The starting design is a nanobody with no confidently predicted way of sitting on its target, a bacterial histidinol-phosphatase. All structures and effects on binding here come from computation, and none has been measured. Residues are numbered sequentially along each chain, not by an antibody scheme.

Target: MTSYHVHSRWSDGAATIEEIVREAERLGLEEIGISDHLVLYPYGSHIEWSMPVDRLGEYVDEVLAASRFARSARVRLGIEVDYLPETIESVRELLRPYPFDYVIGSVHFIDGFPVDEHRRYWDTLSPEMVNETWRGYYARVADMARSRVFDIAAHLDLPKKFGHSPTADLSEEVHAVLDAVAASDMAIEINTSGWHQPANEAYPAPWIIRAARSREVPIVITADAHNPKYLIRGYGDAHKLAREAGHTAVARYHLRKRLSVPI

Starting design: EVQLQESGGGLVQAGGSLRLSCAASGRTFSIFHMGWFRQAPGKEREFVAEIIGGGVFTYYADSVKGRFTISRDNAKNTVYLQMNSLKPEDTAVYYCAASSRPLDEADYWGQGTQVTVSS

Modelled complex:
């Protein structure tokens, strides 16, 4: 059992990397990955929930140091990086010198629209504007996949977080995302944190997990844990979703190489 | 530490306009959200408008949408609220707010500036 989507105090998590590794070992995890936020925001403001960009090397060193003292769990060097068209090439160069095991890609902003920061930014949108925002989100995720910077596509249907579902049929947009993910040799995550949001559903919805299977897109089960007590929250239900969609394995990573492990 | 200073309040006739300013000083790189709240006598403080991410995204309360415009000058660390078609119910003390997170619990507040709209 692994947990690859985990935040420490380097970004917006509650615990140190050492505390996270100790809890992963107490839970009997085979692998624990640290994947704090990194955002290269193009419009001059610092993103408070991101690690300081100029301290990326210190983050890497601390994760690698944790792997030296861990006794029973393998510690993996991960990162969760925002895809922004304006800075993606700078991100590519910024990550290159470091021995990441995996890189999670996320879309939290669409031309400055903060997708998951607060429900009120969605509440004032007309149904058609909700649909257009969803289309823009999926288009951005597909572009993220095509950049080939990332190994794992995070929370594919994140815009549902506060309960704002599209009224239009966006199946074609989702299929385009999954086609881009497959063509770029990426996995998607099944993210259990969605069950603890107004959406009350894992990211992504079950039909998307099935559509990923039909394309042989690998999956990773994650909790998006901001506190060590949540490292494997909802994993039982996520394994059930994966099996019901026909997935027989989950992905693991070492130095950007994917390994398939039976579930 | 961030300090916020409002200006531009005053008395105006219904249908008129005012422009509020809020100058931020100190560790302004730490504020991602800036905006305006208002409080009328005997009422709770209510959200008016918010500007996010260096001015790229704006959000308004329903009661002011289409009449008020929030903008930001990042070079001056100043946010503006252009208030048009003012109504007597817009009468309130207007507070500038700033935070690294959505303004539900703003980290920093100005002292407020009075706006009075006479009928």
């Amino acid at each position: 059992m692994t947990s690859y989507h985990v935040h420490s105090r380097w970004s917006d998590g509650a615990a140190t990397i050492e505390e996270i590794v100790r809890e992963a070992e107490r839970l009997g995890l085979e692998e624990i990955g640290i994947s704090d936020h990194l955002v290269l925001y193009p419009y001059g403001s610092h993103i408070e929930w991101s690690m300081p960009v100029d301290r990326l090397g210190e983050y890497v060193d601390e994760v690698l140091a944790a792997s030296r003292f861990a006794r029973s769990a393998r510690v993996r060097l991960g990162i969760e990086v925002d895809y922004l068209p304006e800075t993606i090439e700078s991100v590519r160069e910024l990550l290159r010198p470091y021995p990441f095991d995996y890189v999670i890609g996320s879309v939290h902003f669409i031309d400055g629209f903060p997708v998951d920061e607060h429900r009120r930014y969605w509440d004032t949108l007309s149904p058609e504007m909700v649909n257009e925002t969803w289309r823009g989100y999926y288009a951005r995720v597909a572009d993220m996949a095509r950049s080939r910077v990332f190994d794992i596509a995070a929370h594919l249907d994140l815009p549902k977080k506060f309960g704002h579902s599209p009224t239009a049929d966006l199946s074609e947009e989702v299929h385009a995302v999954l086609d881009a993910v497959a063509a770029s040799d990426m996995a998607i995550e099944i993210n259990t944190s969605g069950w603890h949001q107004p959406a009350n559903e894992a990211y992504p919805a079950p039909w998307i997990i099935r559509a990923a299977r039909s394309r042989e897109v690998p999956i990773v089960i994650t909790a998006d844990a901001h506190n060590p007590k949540y490292l494997i929250r909802g994993y039982g239900d996520a394994h059930k979703l994966a099996r019901e969609a026909g997935h027989t394995a989950v992905a693991r990573y070492h130095l950007r190489k994917r390994l398939s492990v039976p579930i | 530490e961030v300090q916020l200073q409002e200006s531009g309040g005053g008395l105006v006739q219904a249908g008129g306009s005012l422009r509020l300013s809020c100058a931020a000083s100190g560790r302004t790189f730490s504020i991602f959200h800036m905006g305006w709240f208002r409080q009328a006598p005997g009422k709770e403080r209510e959200f008016v408008a918010e500007i996010i991410g260096g001015g790229v995204f704006t959000y308004y309360a329903d009661s002011v949408k289409g009449r008020f415009t929030i903008s930001r000058d990042n070079a001056k660390n100043t946010v503006y609220l252009q208030m048009n078609s003012l109504k007597p119910e817009d009468t309130a003390v207007y507070y500038c707010a700033a935070s690294s997170r959505p303004l539900d619990e703003a980290d920093y507040w100005g002292q407020g500036t009075q706006v009075t709209v006479s009928s």

Each variant is built on and compared with the best design so far, called the reference. Changes are always to the binder.

With F29D, D104L and E105D, would you predict a stronger or weaker binder? Much stronger, and this becomes the reference. A defined pose appears, with Asp29 in CDR1 forming a backbone-to-backbone hydrogen bond to target His46. In CDR3, Leu104 rests against target His118 and Arg120, while Asp105 finds no lasting partner. Leucine may suit that patch better than a short, charged aspartate, but the three changes cannot be separated.

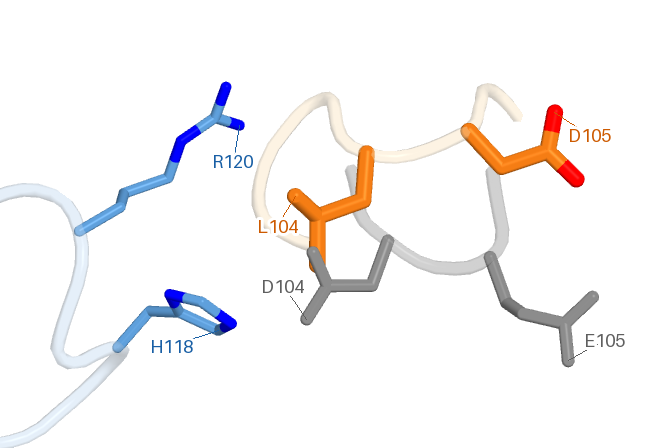
D104L and E105D beside His118 and Arg120, with old side chains gray, new ones orange and target residues blue. Only one of the repeated predictions is pictured each time, with dashes for its possible hydrogen bonds; the description keeps to bonds found in a majority of the models.

Are F32S, F57P and S100T positive, negative or null for predicted affinity? Strongly negative. In the reference, Phe32 nestles among target Tyr41, Ser45, Ile47 and Phe109, Phe57 covers target Phe113, Pro114 and Tyr121, and Ser100 hydrogen-bonds to target Glu48. The variant has no reliable pose, plausibly because two aromatic anchors disappear at once.

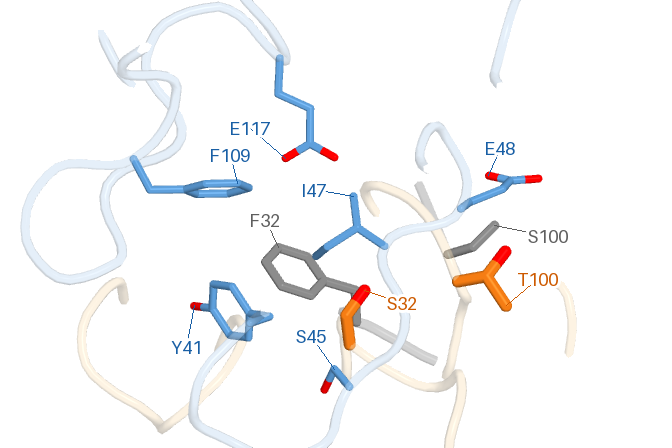
F32S and S100T laid onto the earlier pose, near target Tyr41, Ile47, Glu48 and Phe109.

Is predicted binding impaired by F57P and Y59F in CDR2? Yes, impaired. Pro57 reaches target Gly112 and Phe113 but gives up Pro114 and Tyr121. Phe59 keeps target Tyr121 and gains Phe113, but loses the tyrosine's contacts with Arg120 and Thr124. Binder Phe47 now meets Arg120, while binder Gly53 loses its backbone hydrogen bond to target Tyr41. The smaller, rigid proline may reshape the loop.

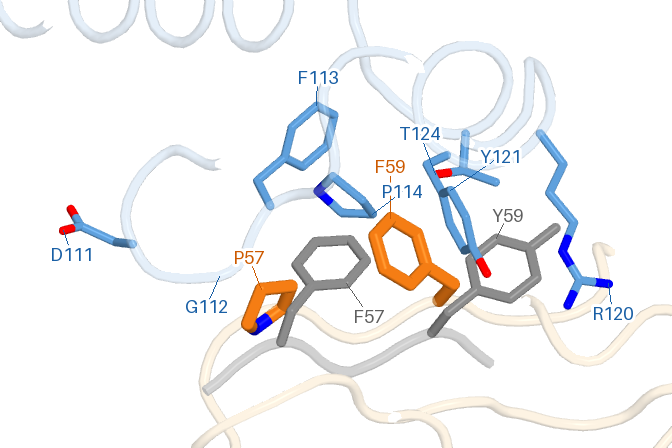
F57P and Y59F near target Phe113, Pro114, Arg120 and Tyr121.

In the model, do R101K and P102V tighten or loosen the complex? They tighten it, giving a new reference. Lys101, like the arginine, only grazes target Glu48 and Glu117. Pro102 lay against target Glu117, His118 and Tyr121; Val102 keeps the last two, adds Arg120 and makes a backbone hydrogen bond to Glu117. Valine has the backbone NH that proline lacks, which may explain that bond, though the pair is only tested together. Binder Phe57 also gains target Gly112, while Gly53's bond to Tyr41 goes.

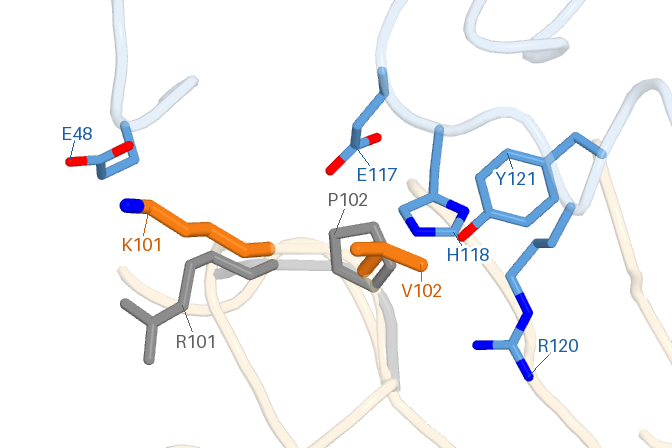
P102V and R101K near target Glu48, Glu117, His118, Arg120 and Tyr121.

S100Y and V102L: keep or toss, going by predicted binding? Toss; it worsens sharply. No dependable pose remains to replace Ser100's contact with target Glu48 or Val102's bond and packing. Both new side chains are larger, so crowding beneath CDR3 is a reasonable guess.

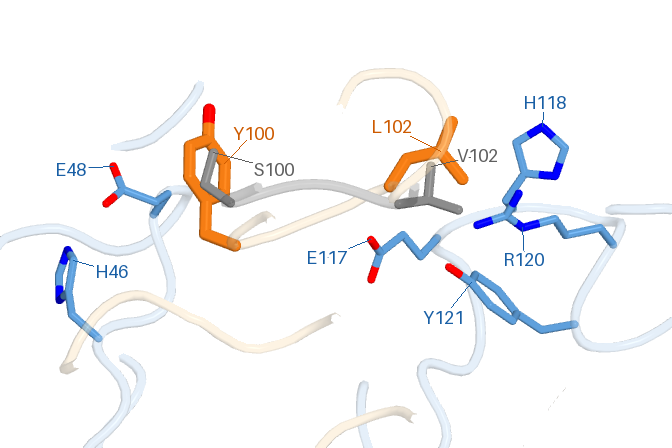
V102L and S100Y near target Glu48, Glu117, His118 and Tyr121.

Which word fits the predicted binding of the V56I, S100H variant, stronger or weaker? Weaker. Ile56 touches target Tyr43, Asp111 and Gly112 just as valine does, and His100 still lies against target Glu48. The added bulk finds no new partners, and the contacts do not explain the drop.

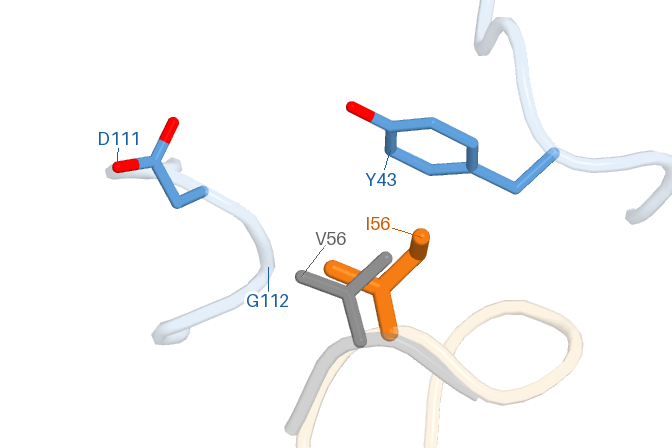
V56I beside target Tyr43, Asp111 and Gly112.

If D29S and L104F were made, would you expect a stronger or weaker binder? Far weaker, and the model cannot settle on a pose. Asp29 bonds to target His46 through its backbone, which serine could in principle also do. Suspicion therefore leans toward the rigid ring replacing Leu104 against target His118, although neither change is isolated.

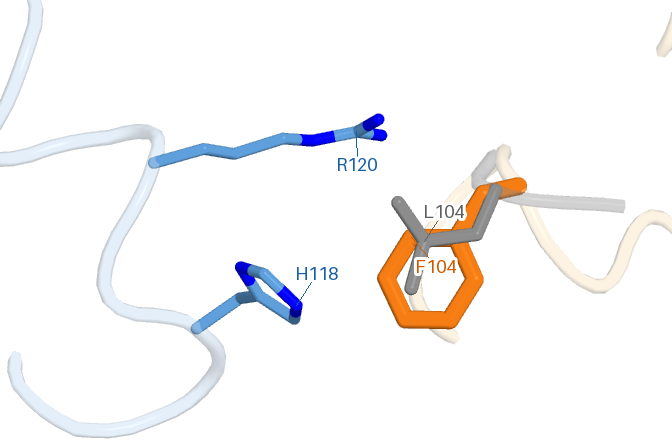
L104F beside target His118 and Arg120.

How would you rate G53I and V102N for predicted affinity: positive, negative or null? Very negative, with the pose left uncertain. Gly53 only brushes target Tyr41 and Tyr43, but its CDR2 turn may have no room for a branched side chain. Asparagine, meanwhile, puts a polar amide where Val102 offers a nonpolar surface to target His118, Arg120 and Tyr121.

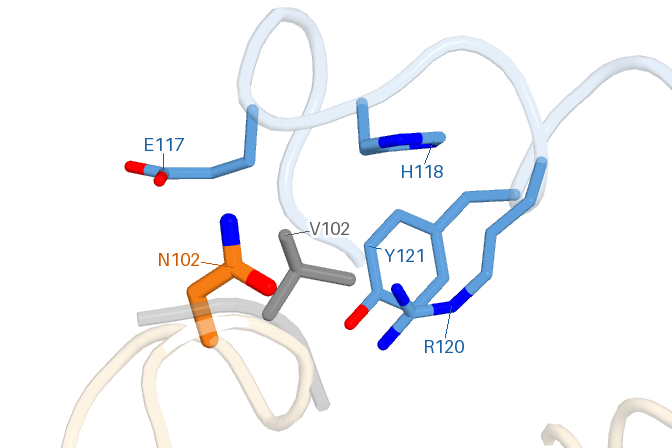
V102N near target Glu117, His118, Arg120 and Tyr121.

Do E50H and I52L impair modelled binding? Yes, severely, and no clear pose survives. Both CDR2 residues hold target Tyr121 in the reference: Glu50 hydrogen-bonds to it and lies against it, and Ile52 touches both it and target Pro114. Histidine gives up the carboxylate and leucine moves the branch point, so either could spoil a close fit.

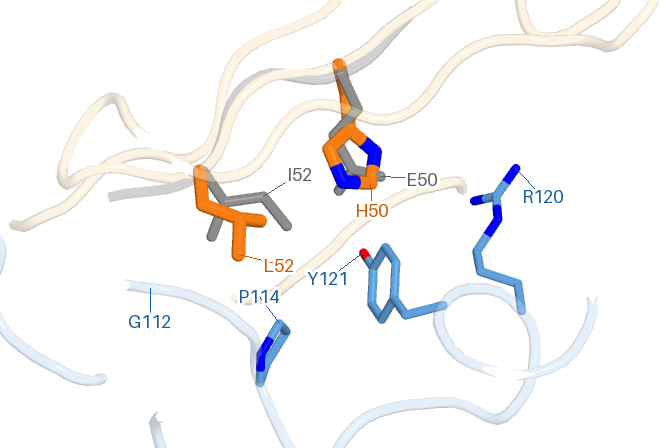
I52L and E50H laid onto the earlier pose, near target Pro114, Arg120 and Tyr121.

Do F32V and L104Y tighten or loosen the computed complex? They loosen it greatly. Of Phe32's four target partners, Val32 keeps only Tyr41, apparently being too short for the rest. Tyr104 shifts from target His118 to Arg120. Two backbone hydrogen bonds also vanish, from binder Val102 to target Glu117 and from binder Leu103 to target Arg120, suggesting that CDR3 is unseated.

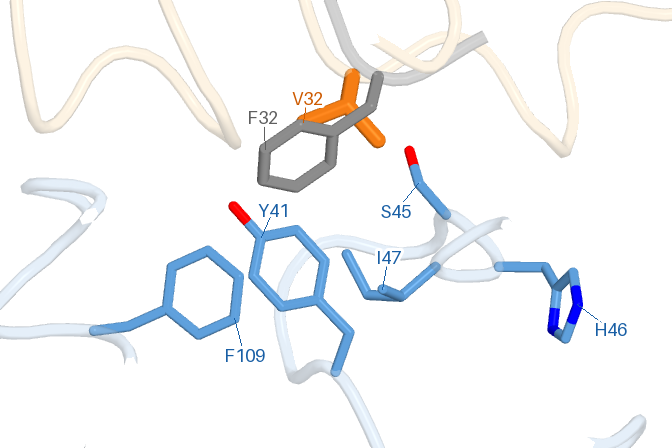
F32V near target Tyr41, Ser45, Ile47 and Phe109.

G54Q and L104F: keep or toss, on predicted binding? Toss; it falls steeply and the pose becomes unreliable. Gly54 skims target Tyr41 and Tyr43, and glutamine may crowd them or restrict the turn. Since phenylalanine again replaces Leu104 at target His118, the glutamine's share of the loss is unknown.

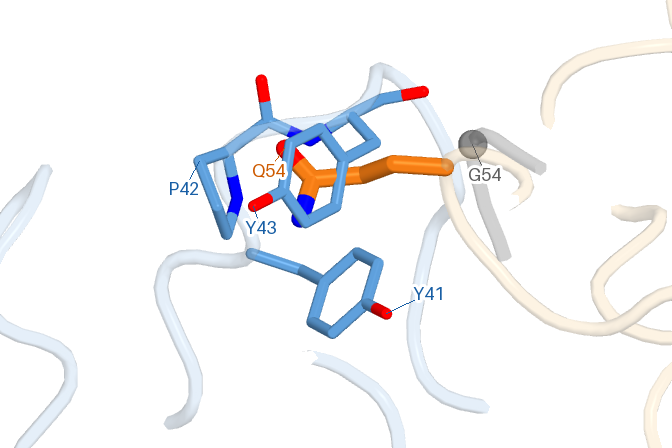
G54Q laid onto the earlier pose, beside target Tyr41, Pro42 and Tyr43.

Stronger or weaker: which describes predicted binding with F32N, V56I and L104F? Much weaker. Asn32 hydrogen-bonds to target Tyr41 and Ser45 but loses Ile47 and Phe109, and Ile56 lets go of target Gly112. Phe104 moves from target His118 to Arg120, which loses its contact with binder Val102 and its backbone bond with binder Leu103. The new polar bonds do not appear to repay these losses.

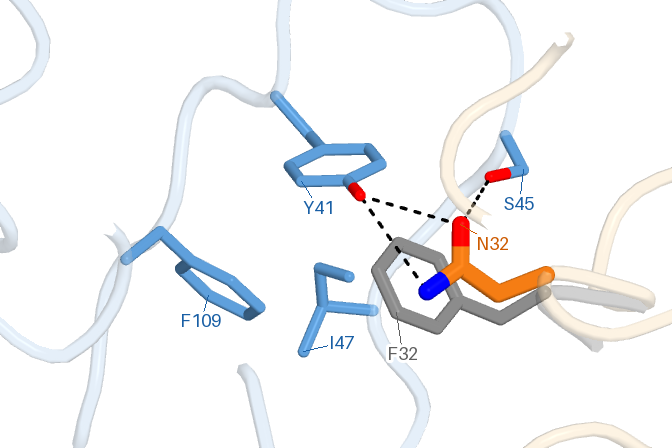
F32N near target Tyr41, Ser45, Ile47 and Phe109.

Would you predict a stronger or weaker binder from V56G and S100P? Stronger, and it becomes the reference. Gly56 gives up valine's contacts with target Tyr43, Asp111 and Gly112, Pro100 touches target Glu48 as serine did, and binder Asp29 loses its bond to target His46. These contacts do not account for the gain. Glycine might relax the CDR2 turn, or proline might steady CDR3.

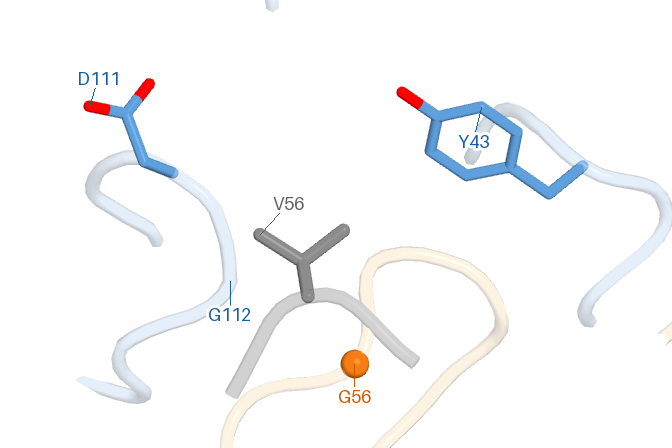
V56G beside target Tyr43, Asp111 and Gly112.

Are H33K, G54V and F57I positive, negative or null for computed affinity? Heavily negative, leaving no trustworthy pose. In the reference, His33 hydrogen-bonds to target Glu117, Gly54 makes a backbone hydrogen bond to target Ser45, and Phe57 spans target Gly112, Phe113, Pro114 and Tyr121. Lysine may miss histidine's geometry despite its suitable charge, valine may strain the turn, and isoleucine lacks the broad ring.

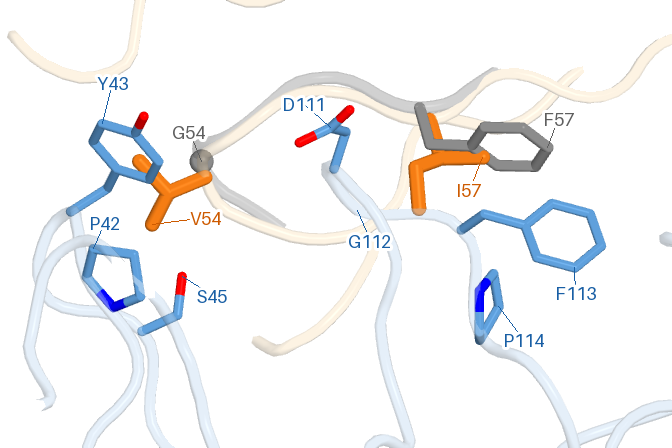
F57I and G54V laid onto the earlier pose, near target Ser45, Gly112, Phe113 and Pro114.

The best design overall carries F29D, V56G, S100P, R101K, P102V, D104L and E105D. It is predicted to bind far better than the start, with a confidently modelled interface.

Final design: EVQLQESGGGLVQAGGSLRLSCAASGRTDSIFHMGWFRQAPGKEREFVAEIIGGGGFTYYADSVKGRFTISRDNAKNTVYLQMNSLKPEDTAVYYCAASPKVLLDADYWGQGTQVTVSS

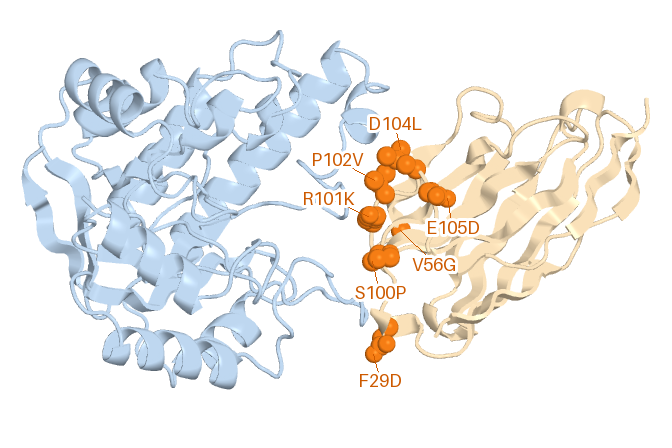
The whole final complex, with the target pale blue, the binder pale orange and side chains that differ from the start as orange spheres.

The predictions favor a binder that surrounds the target's helical Arg120 and Tyr121 and grips the neighboring loops. Binder Glu50 supplies a carboxylate that forms a salt bridge with Arg120 and a hydrogen bond with Tyr121. Around it, framework Phe47, Ile52 and Tyr59 provide nonpolar and aromatic packing. Broad rings are favored at binder positions 32 and 57, one against target Tyr41, Ile47 and Phe109, the other across target Gly112 to Pro114 and Tyr121.

In CDR3, the favored side chains are nonpolar and modest in size: Pro100 at target Glu48, with Val102 and Leu104 at target His118. The backbones of binder Val102 and Leu103 bond to target Glu117 and Arg120 respectively, and binder His33 adds another bond to Glu117. CDR2 fares best with glycines at 53, 54 and 56.

The predictions argue against losing the rings at 32 or 57, placing aromatic side chains at 100 or 104, and adding bulk to the CDR2 turn. Because every variant combines changes, each of these single-position preferences remains an inference.